A methionine within reach on a helix is an unusual handle for a binder: long, flexible and greasy, here with lysines for neighbours. It belongs to the ADF-H domain-containing protein from Trichoplax, a member of a domain family best known for binding actin. The binder is a minibinder of 68 residues that meets the target mainly through two helices. Every structure and every ranking below comes from computation, not from the bench, and any of them may be mistaken.

Target sequence: MTSGVTLGENVLSTYDDCQLRHKYKFILFKLNDNKTQIVVEDAVTEGSYEDLLARLPEDDGRFAVYDFQYFTADGGERNKLVLIAWVPDTAKIKVKMVYASSKENLKKELNGIHLHVQATDKDELDKDDILSKLSAGGSK

Starting design: MTEREFERRLERLEERAYRVEQYIYRLYEEYGDDEDKNPEFIRLSRRAFRRLLRLQNMIDDLEFEFAQ

Predicted structure:
Amino acid sequence: MTSGVTLGENVLSTYDDCQLRHKYKFILFKLNDNKTQIVVEDAVTEGSYEDLLARLPEDDGRFAVYDFQYFTADGGERNKLVLIAWVPDTAKIKVKMVYASSKENLKKELNGIHLHVQATDKDELDKDDILSKLSAGGSK
Amino acid sequence: MTEREFERRLERLEERAYRVEQYIYRLYEEYGDDEDKNPEFIRLSRRAFRRLLRLQNMIDDLEFEFAQ
Repeated sequence: MTSGVTLGENVLSTYDDCQLRHKYKFILFKLNDNKTQIVVEDAVTEGSYEDLLARLPEDDGRFAVYDFQYFTADGGERNKLVLIAWVPDTAKIKVKMVYASSKENLKKELNGIHLHVQATDKDELDKDDILSKLSAGGSK
Repeated sequence: MTEREFERRLERLEERAYRVEQYIYRLYEEYGDDEDKNPEFIRLSRRAFRRLLRLQNMIDDLEFEFAQ
């Protein structure tokens, strides 16, 4: 079931800059204060995956898109976008439900996401686990 | 798997996830606005929410498998 939450004005344009123009390494999204819209919190041009993880709050939800890079056996560079839904146990249930139900709204609008990950703790966002899934799923 | 099999499996998982969502909303209605102060509500809602996420992850896994 999708919620009634909509995408804020700049969400799609910021995502397009990431997907089509490779402008950002990652984007952070959050719900606005009254939980009616997903808005861009930050769009980061230079940053590590560890920088993204450090920005995830312990008691609130977030969405994120991260541009994971890996190389094929012949040395070709590949970039794959991952959508992360961060929904920690310590967030209030109202907040968790809105983030969980709004994930589908975001998922439907963001074309080109290769993998979707939902996590309640950072162990579920292990970089090597994600990279393993990306390379196995796209194997050639 | 076939497209028909995929659609059937997806529908079943979505139905299960929907039922868990409805249970969580009923919990919230039963316990009211002060849920953060009620240990039973916290325990029940956290358990139910983890089940919802497991079902959503199973849906994501199914979609990923079918796209391969």

The methionine is the target's M97. I93 lies on the same helix, with K94 and K96 between them and A100, K103 and K107 further along; a nearby strand supplies L115 to Q118. In the starting design, binder residues I24, Y25 and F49 lie against M97, while D60 and E63 form salt bridges with the lysines. Each mutant is compared with the reference, the best design so far, and takes its place only if it ranks better.

## Mutant 1: F49Y, Q56D, F64W

All three replacements, F49Y, Q56D and F64W, sit on the binder's helix 2. Predicted affinity falls sharply, so the reference stays. In the reference, F49 lies against V87, I93, K96, M97 and A100, Q56 hydrogen-bonds to Q118, and F64 only grazes H114. The mutant has no reliable modelled position for any of the three. One plausible reason is that tyrosine brings a polar hydroxyl into F49's largely greasy surroundings, but the three changes are not separated.

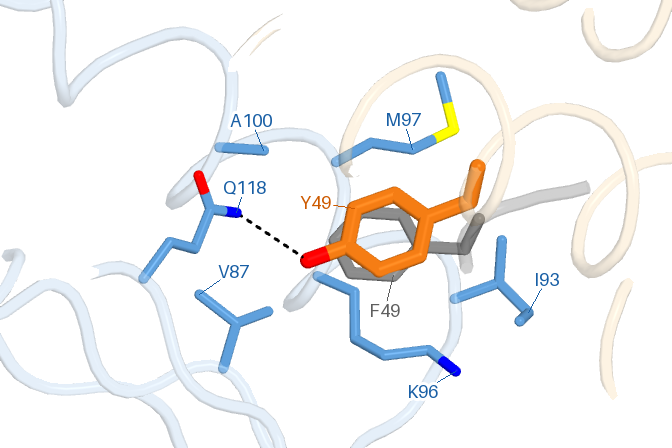
Close-up of F49Y, with the old side chain in gray, the new one in orange, and target residues V87, I93, K96, M97, A100 and Q118 in blue. Here and below, any dashes link polar atoms that lie close in one sampled model; the text follows the consensus of the predictions, so the two can differ.

## Mutant 2: E21Y, L53N, N57R

E21Y is on helix 1; L53N and N57R are on helix 2. The predicted effect is positive, and this mutant becomes the reference. E21 touches M97; Y21 touches both M97 and S101 and hydrogen-bonds to the backbone of M97. N53 keeps L53's contact with Q118, adds a hydrogen bond to it and reaches T120. R57 lies against Q118, which N57 hardly meets. A tyrosine probably suits M97 better than a charged glutamate, though the gain belongs to the trio.

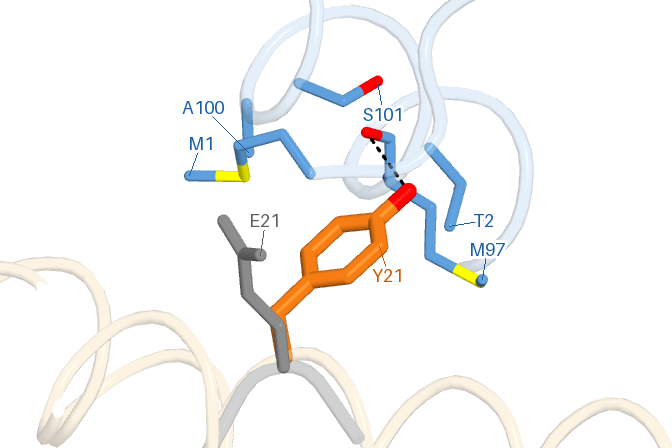
Close-up of E21Y beside target residues M1, T2, M97, A100 and S101.

## Mutant 3: Y28N, R50E, Q56D

This mutant combines Y28N on helix 1 with R50E and Q56D on helix 2. Together they are predicted to be strongly damaging, and the reference is kept. Y28 covers I93, K94 and M97, R50 forms a salt bridge with D89, and Q56 rests on Q118. None of the new side chains can be placed with confidence. R50E probably hurts by setting a negative charge where the partner, D89, is also negative; the share of the other two is unknown.

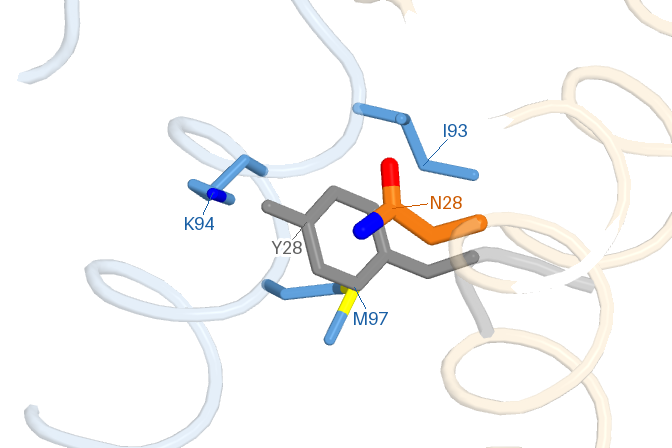
Close-up of Y28N beside target residues I93, K94 and M97.

## Mutant 4: R50M, L52S, D60T

Helix 2 takes all three replacements: R50M, L52S and D60T. Predicted binding is greatly reduced, and the reference carries on unchanged. R50 pairs with D89; D60 pairs with K103 and K107 and also touches H116; L52 has only slight contact with A100. Methionine and threonine cannot form those salt bridges, but the mutant's interface is not modelled dependably, and the contacts do not show which replacement matters most.

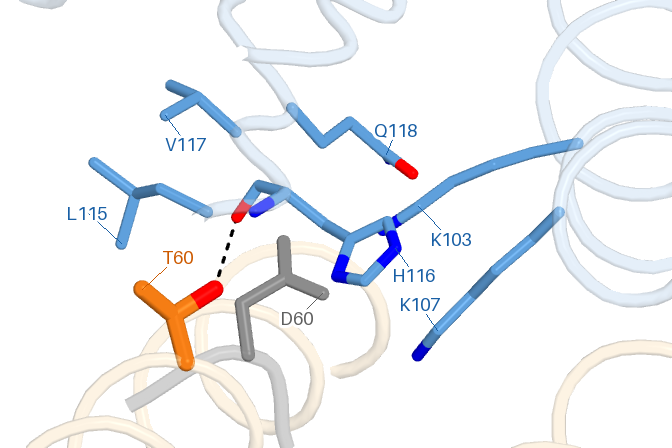
Close-up of D60T beside target residues K103, K107, L115, H116, V117 and Q118.

## Mutant 5: Q22F, R46H, F64Q

Here Q22F changes helix 1, while R46H and F64Q change helix 2. Predicted affinity drops by a large margin, leaving the reference in place. Q22 has no lasting contact with the target, and R46 sits near K96, a positive charge facing another. F64 is the busiest of the three, resting on H114, L115 and K133. Glutamine is polar and lacks a ring, so it is probably a poor substitute there, but the new side chains have no trustworthy position.

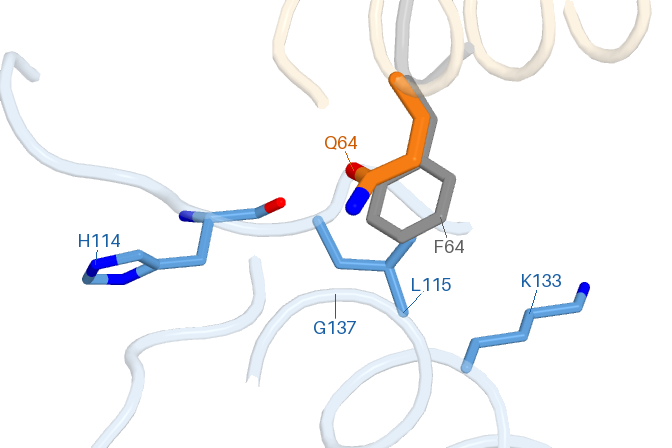
Close-up of F64Q beside target residues H114, L115, K133 and G137.

## Mutant 6: R46K, R50K, Q56F

R46K, R50K and Q56F all fall on helix 2. The set is predicted to be tolerated: affinity comes out about level, so the reference is not replaced. F56 keeps Q56's contact with Q118 and adds M1 and A100. Against that, K50 no longer holds D89, K46 has no settled contact, N53 loses T120 and R57 loses Q118. The greasy gains and the lost contacts may simply offset each other.

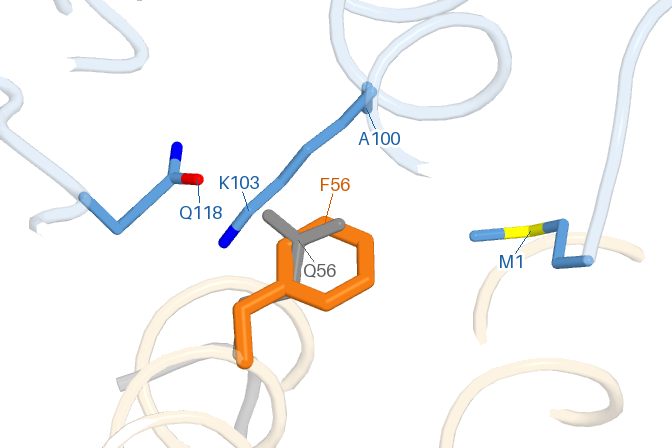
Close-up of Q56F beside target residues M1, A100, K103 and Q118.

## Mutant 7: Y21V, R57H, F64I

Y21V is on helix 1, with R57H and F64I on helix 2. The predicted effect is strongly negative, and the reference survives. Y21 touches M97 and S101 and hydrogen-bonds to the M97 backbone; R57 lies on Q118; F64 covers H114, L115 and K133. The mutant's model is too uncertain to show what takes over. Valine is small and its side chain cannot hydrogen-bond, which probably costs something at M97.

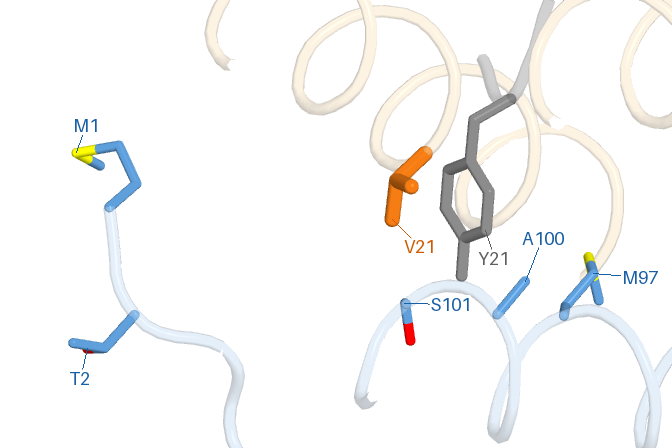
Close-up of Y21V beside target residues M1, T2, M97, A100 and S101.

## Mutant 8: F49W, F64L, Q68M

F49W and F64L alter helix 2, and Q68M alters the loop at the binder's end. Predicted binding is much reduced; the reference does not change. F49 rests on I93, K96 and M97, F64 on H114, L115 and K133, and Q68 just reaches G137. No clear interface emerges for the replacements. Tryptophan keeps an aromatic ring but is larger than phenylalanine, so size may be the trouble at 49.

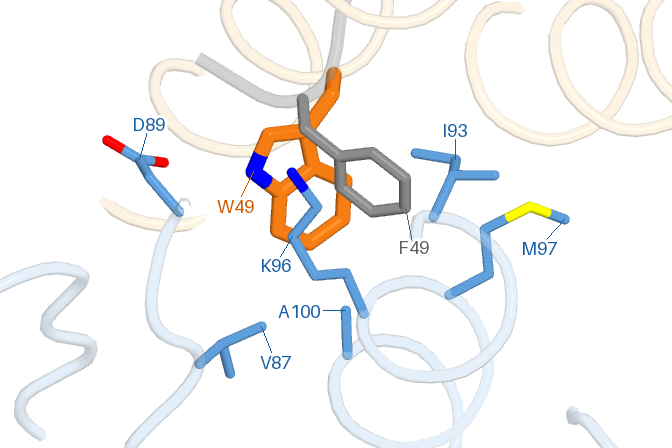
Close-up of F49W beside target residues V87, D89, I93, K96, M97 and A100.

## Mutant 9: E35K, F49I, E63S

E35K lies in the loop between the helices; F49I and E63S are on helix 2. As a group they are predicted to be severely damaging, so the reference holds. E35 touches K92 and I93 and hydrogen-bonds to the backbone of I93, F49 covers I93, K96 and M97, and E63 forms a salt bridge with K107. The mutant's contacts cannot be modelled reliably. Lysine at 35 probably repels K92, since both are positive.

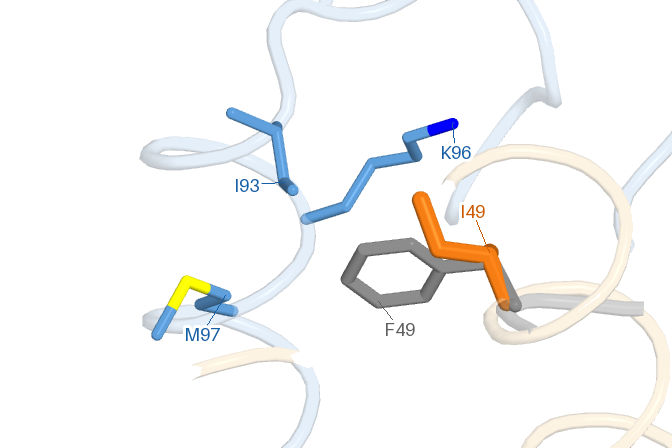
Close-up of F49I, laid onto the earlier design's pose, beside target residues I93, K96 and M97.

## Mutant 10: D33E, Q56F, D60N

D33E is a loop replacement, and Q56F and D60N are on helix 2. Predicted binding is improved, and the mutant becomes the new reference. F56 touches M1, A100 and K103 as well as Q118. N60 gives up D60's salt bridges with K103 and K107 but hydrogen-bonds to the backbone of H116 and stays in contact with that residue. Residue 33 has no steady contact before or after. The greasy reach of F56 probably helps, yet in mutant 6 the same replacement, in other company, brings no net gain.

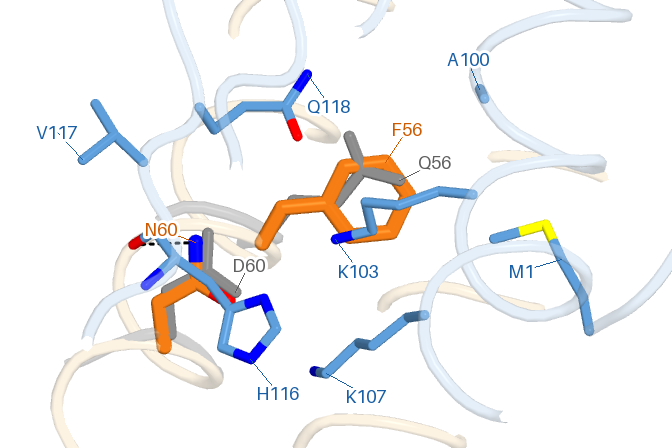
Close-up of D60N and Q56F beside target residues M1, A100, K103, K107, H116, V117 and Q118.

## Mutant 11: E14K, Y18S, S45A

E14K and Y18S are on helix 1, and S45A is on helix 2. Predicted affinity falls heavily, and the reference remains. E14 has no settled contact, Y18 only brushes M1, and S45 rests on I93. With so little at stake in these contacts and no dependable model of the mutant, the size of the loss goes unexplained.

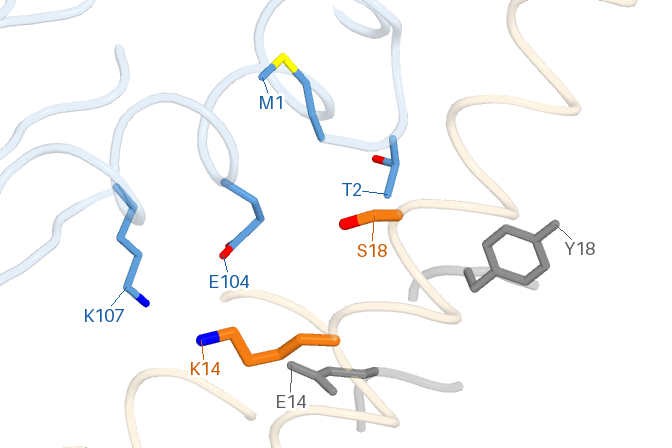
Close-up of E14K and Y18S beside target residues M1, T2, E104 and K107.

## Mutant 12: F41I, F49M, R50N

Helix 2 receives F41I, F49M and R50N. The combination is predicted to be highly damaging, and the reference is retained. F41 lies against I93, F49 against I93, K96 and M97, and R50 forms its salt bridge with D89. The new side chains have no secure placement. Both phenylalanines give way to residues without a ring, and losing that aromatic surface around I93 is a likely cost.

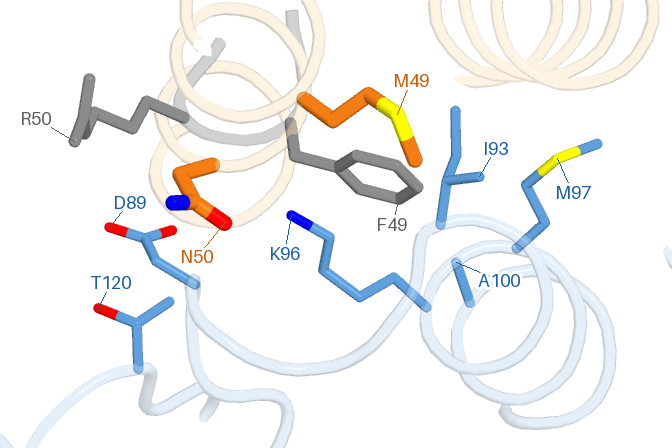
Close-up of F49M and R50N, laid onto the earlier design's pose, beside target residues D89, I93, K96, M97, A100 and T120.

## Mutant 13: Y18S, F41Y, I42R

Y18S is on helix 1; F41Y and I42R are on helix 2. Predicted affinity rises, and the reference passes to this mutant. The replaced positions change little: S18 still only brushes M1, Y41 still rests on I93, and 42 has no steady contact. Elsewhere, E33 now touches K92 and I93 and hydrogen-bonds to the I93 backbone, while I24 loses I93, R50 loses its D89 salt bridge and N53 loses T120. The negative E33 near the positive K92 may contribute.

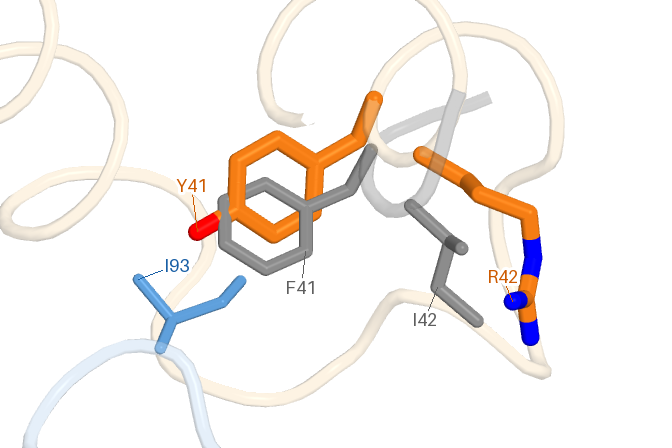
Close-up of F41Y and I42R beside target residue I93.

## Mutant 14: E14D, F49P, F56H

E14D is on helix 1, with F49P and F56H on helix 2. The predicted effect is negative and large, so the reference stays. P49 keeps only K96, losing I93 and M97. H56 keeps A100 and Q118 but not M1 or K103. Y21 also loses its hydrogen bond to the M97 backbone, although R50 regains D89. Residue 14 touches nothing steadily. Proline generally disrupts a helix, a probable part of the loss.

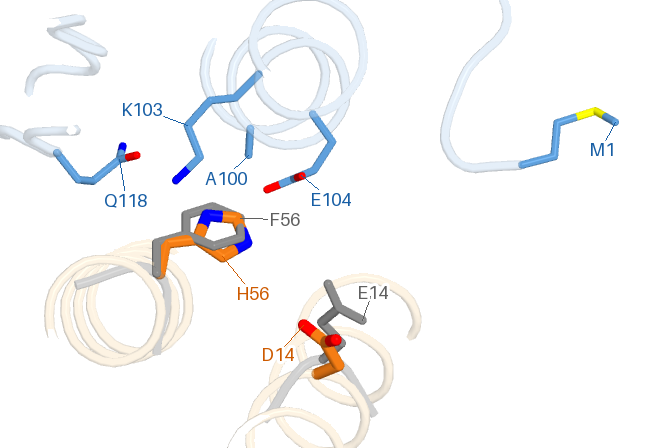
Close-up of F56H and E14D beside target residues M1, A100, K103, E104 and Q118.

## Mutant 15: F56Y, R57T, N60T

F56Y, R57T and N60T are neighbours on helix 2. Predicted binding is sharply reduced, and the reference is untouched. Y56 retains Q118 but loses M1, A100 and K103. R57 forms a salt bridge with E124 in the reference; T57 has only marginal contact with Q118. T60 keeps both N60's contact with H116 and the hydrogen bond to its backbone. Threonine has no charge to offer E124, which probably matters.

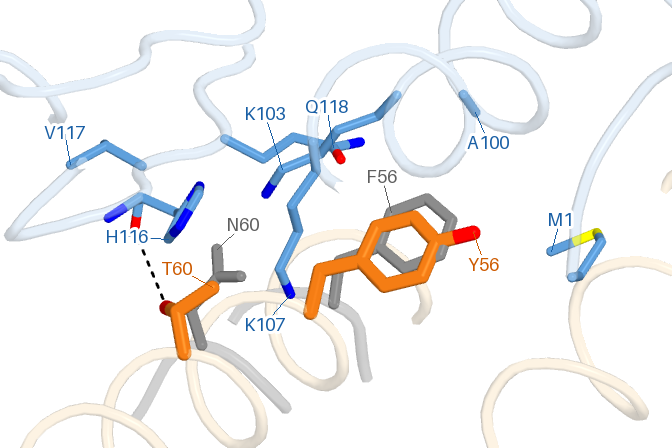
Close-up of F56Y and N60T beside target residues M1, A100, K103, K107, H116, V117 and Q118.

## Mutant 16: E14Q, Y41G, R57M

E14Q is on helix 1, and Y41G and R57M are on helix 2. Predicted affinity falls steeply; the reference stands. Y41 rests on I93, R57 pairs with E124, and E14 has no steady contact. No firm interface is modelled for the mutant. Glycine has no side chain to cover I93, a likely contributor.

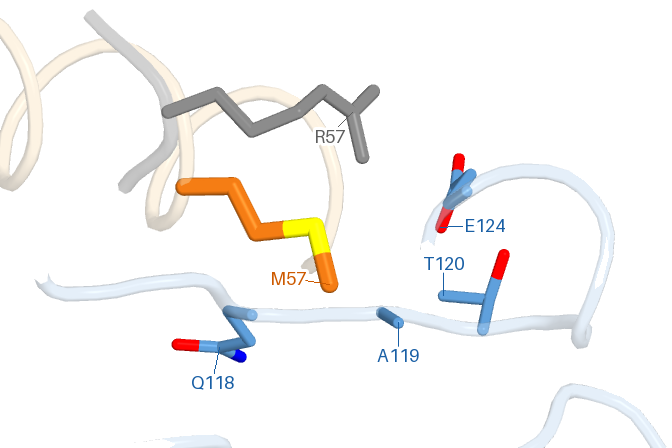
Close-up of R57M beside target residues Q118, A119, T120 and E124.

## The final design

The best design overall is mutant 13, which carries the replacements of mutants 2, 10 and 13 and is predicted to bind far better than the starting design.

Final sequence: MTEREFERRLERLEERASRVYQYIYRLYEEYGEDEDKNPEYRRLSRRAFRRLNRLFRMINDLEFEFAQ

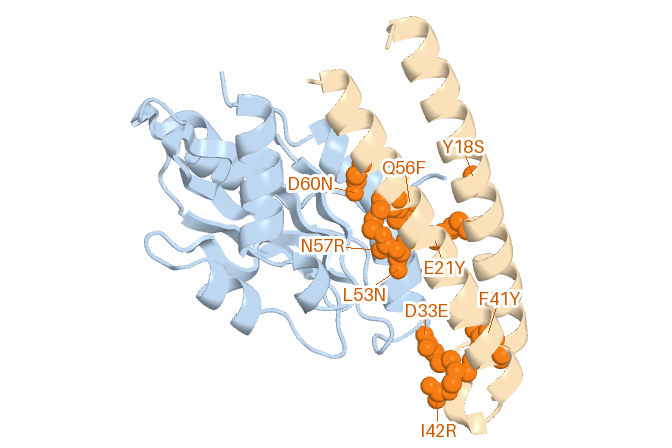
The whole final complex, with the target in pale blue, the binder in pale orange, and the side chains that differ from the start as orange spheres.

## What this target wants from a binder

The predictions favor a greasy, aromatic centre over I93 and M97. Binder position 49 is the clearest case: tyrosine, tryptophan, isoleucine, methionine and proline all appear in mutants that fall far, so phenylalanine looks worth keeping, though none is tested alone. Tyrosines at 21 and 28 suit M97, and an aromatic residue at 41 suits I93. At 56, phenylalanine reaches M1 and A100, but its benefit seems to depend on its companions; aspartate, histidine and tyrosine appear only in losing mutants. Phenylalanine also looks best at 64, beside L115.

Around this centre, polar residues need matching partners. Asparagine at 53 meets Q118, and asparagine at 60 meets the H116 backbone. Arginine at 57 can pair with E124. Glutamates at 33, 35 and 63 suit K92 and K107, so positive charge there is best avoided. The salt bridge between R50 and D89 looks dispensable, since mutant 13 improves without it, but a negative residue at 50 is a poor bet. Y18S occurs in both a losing and a winning mutant, so it is not ruinous by itself. Position 14 remains a puzzle: its changes appear only in losing mutants, yet it has no steady contact to explain why.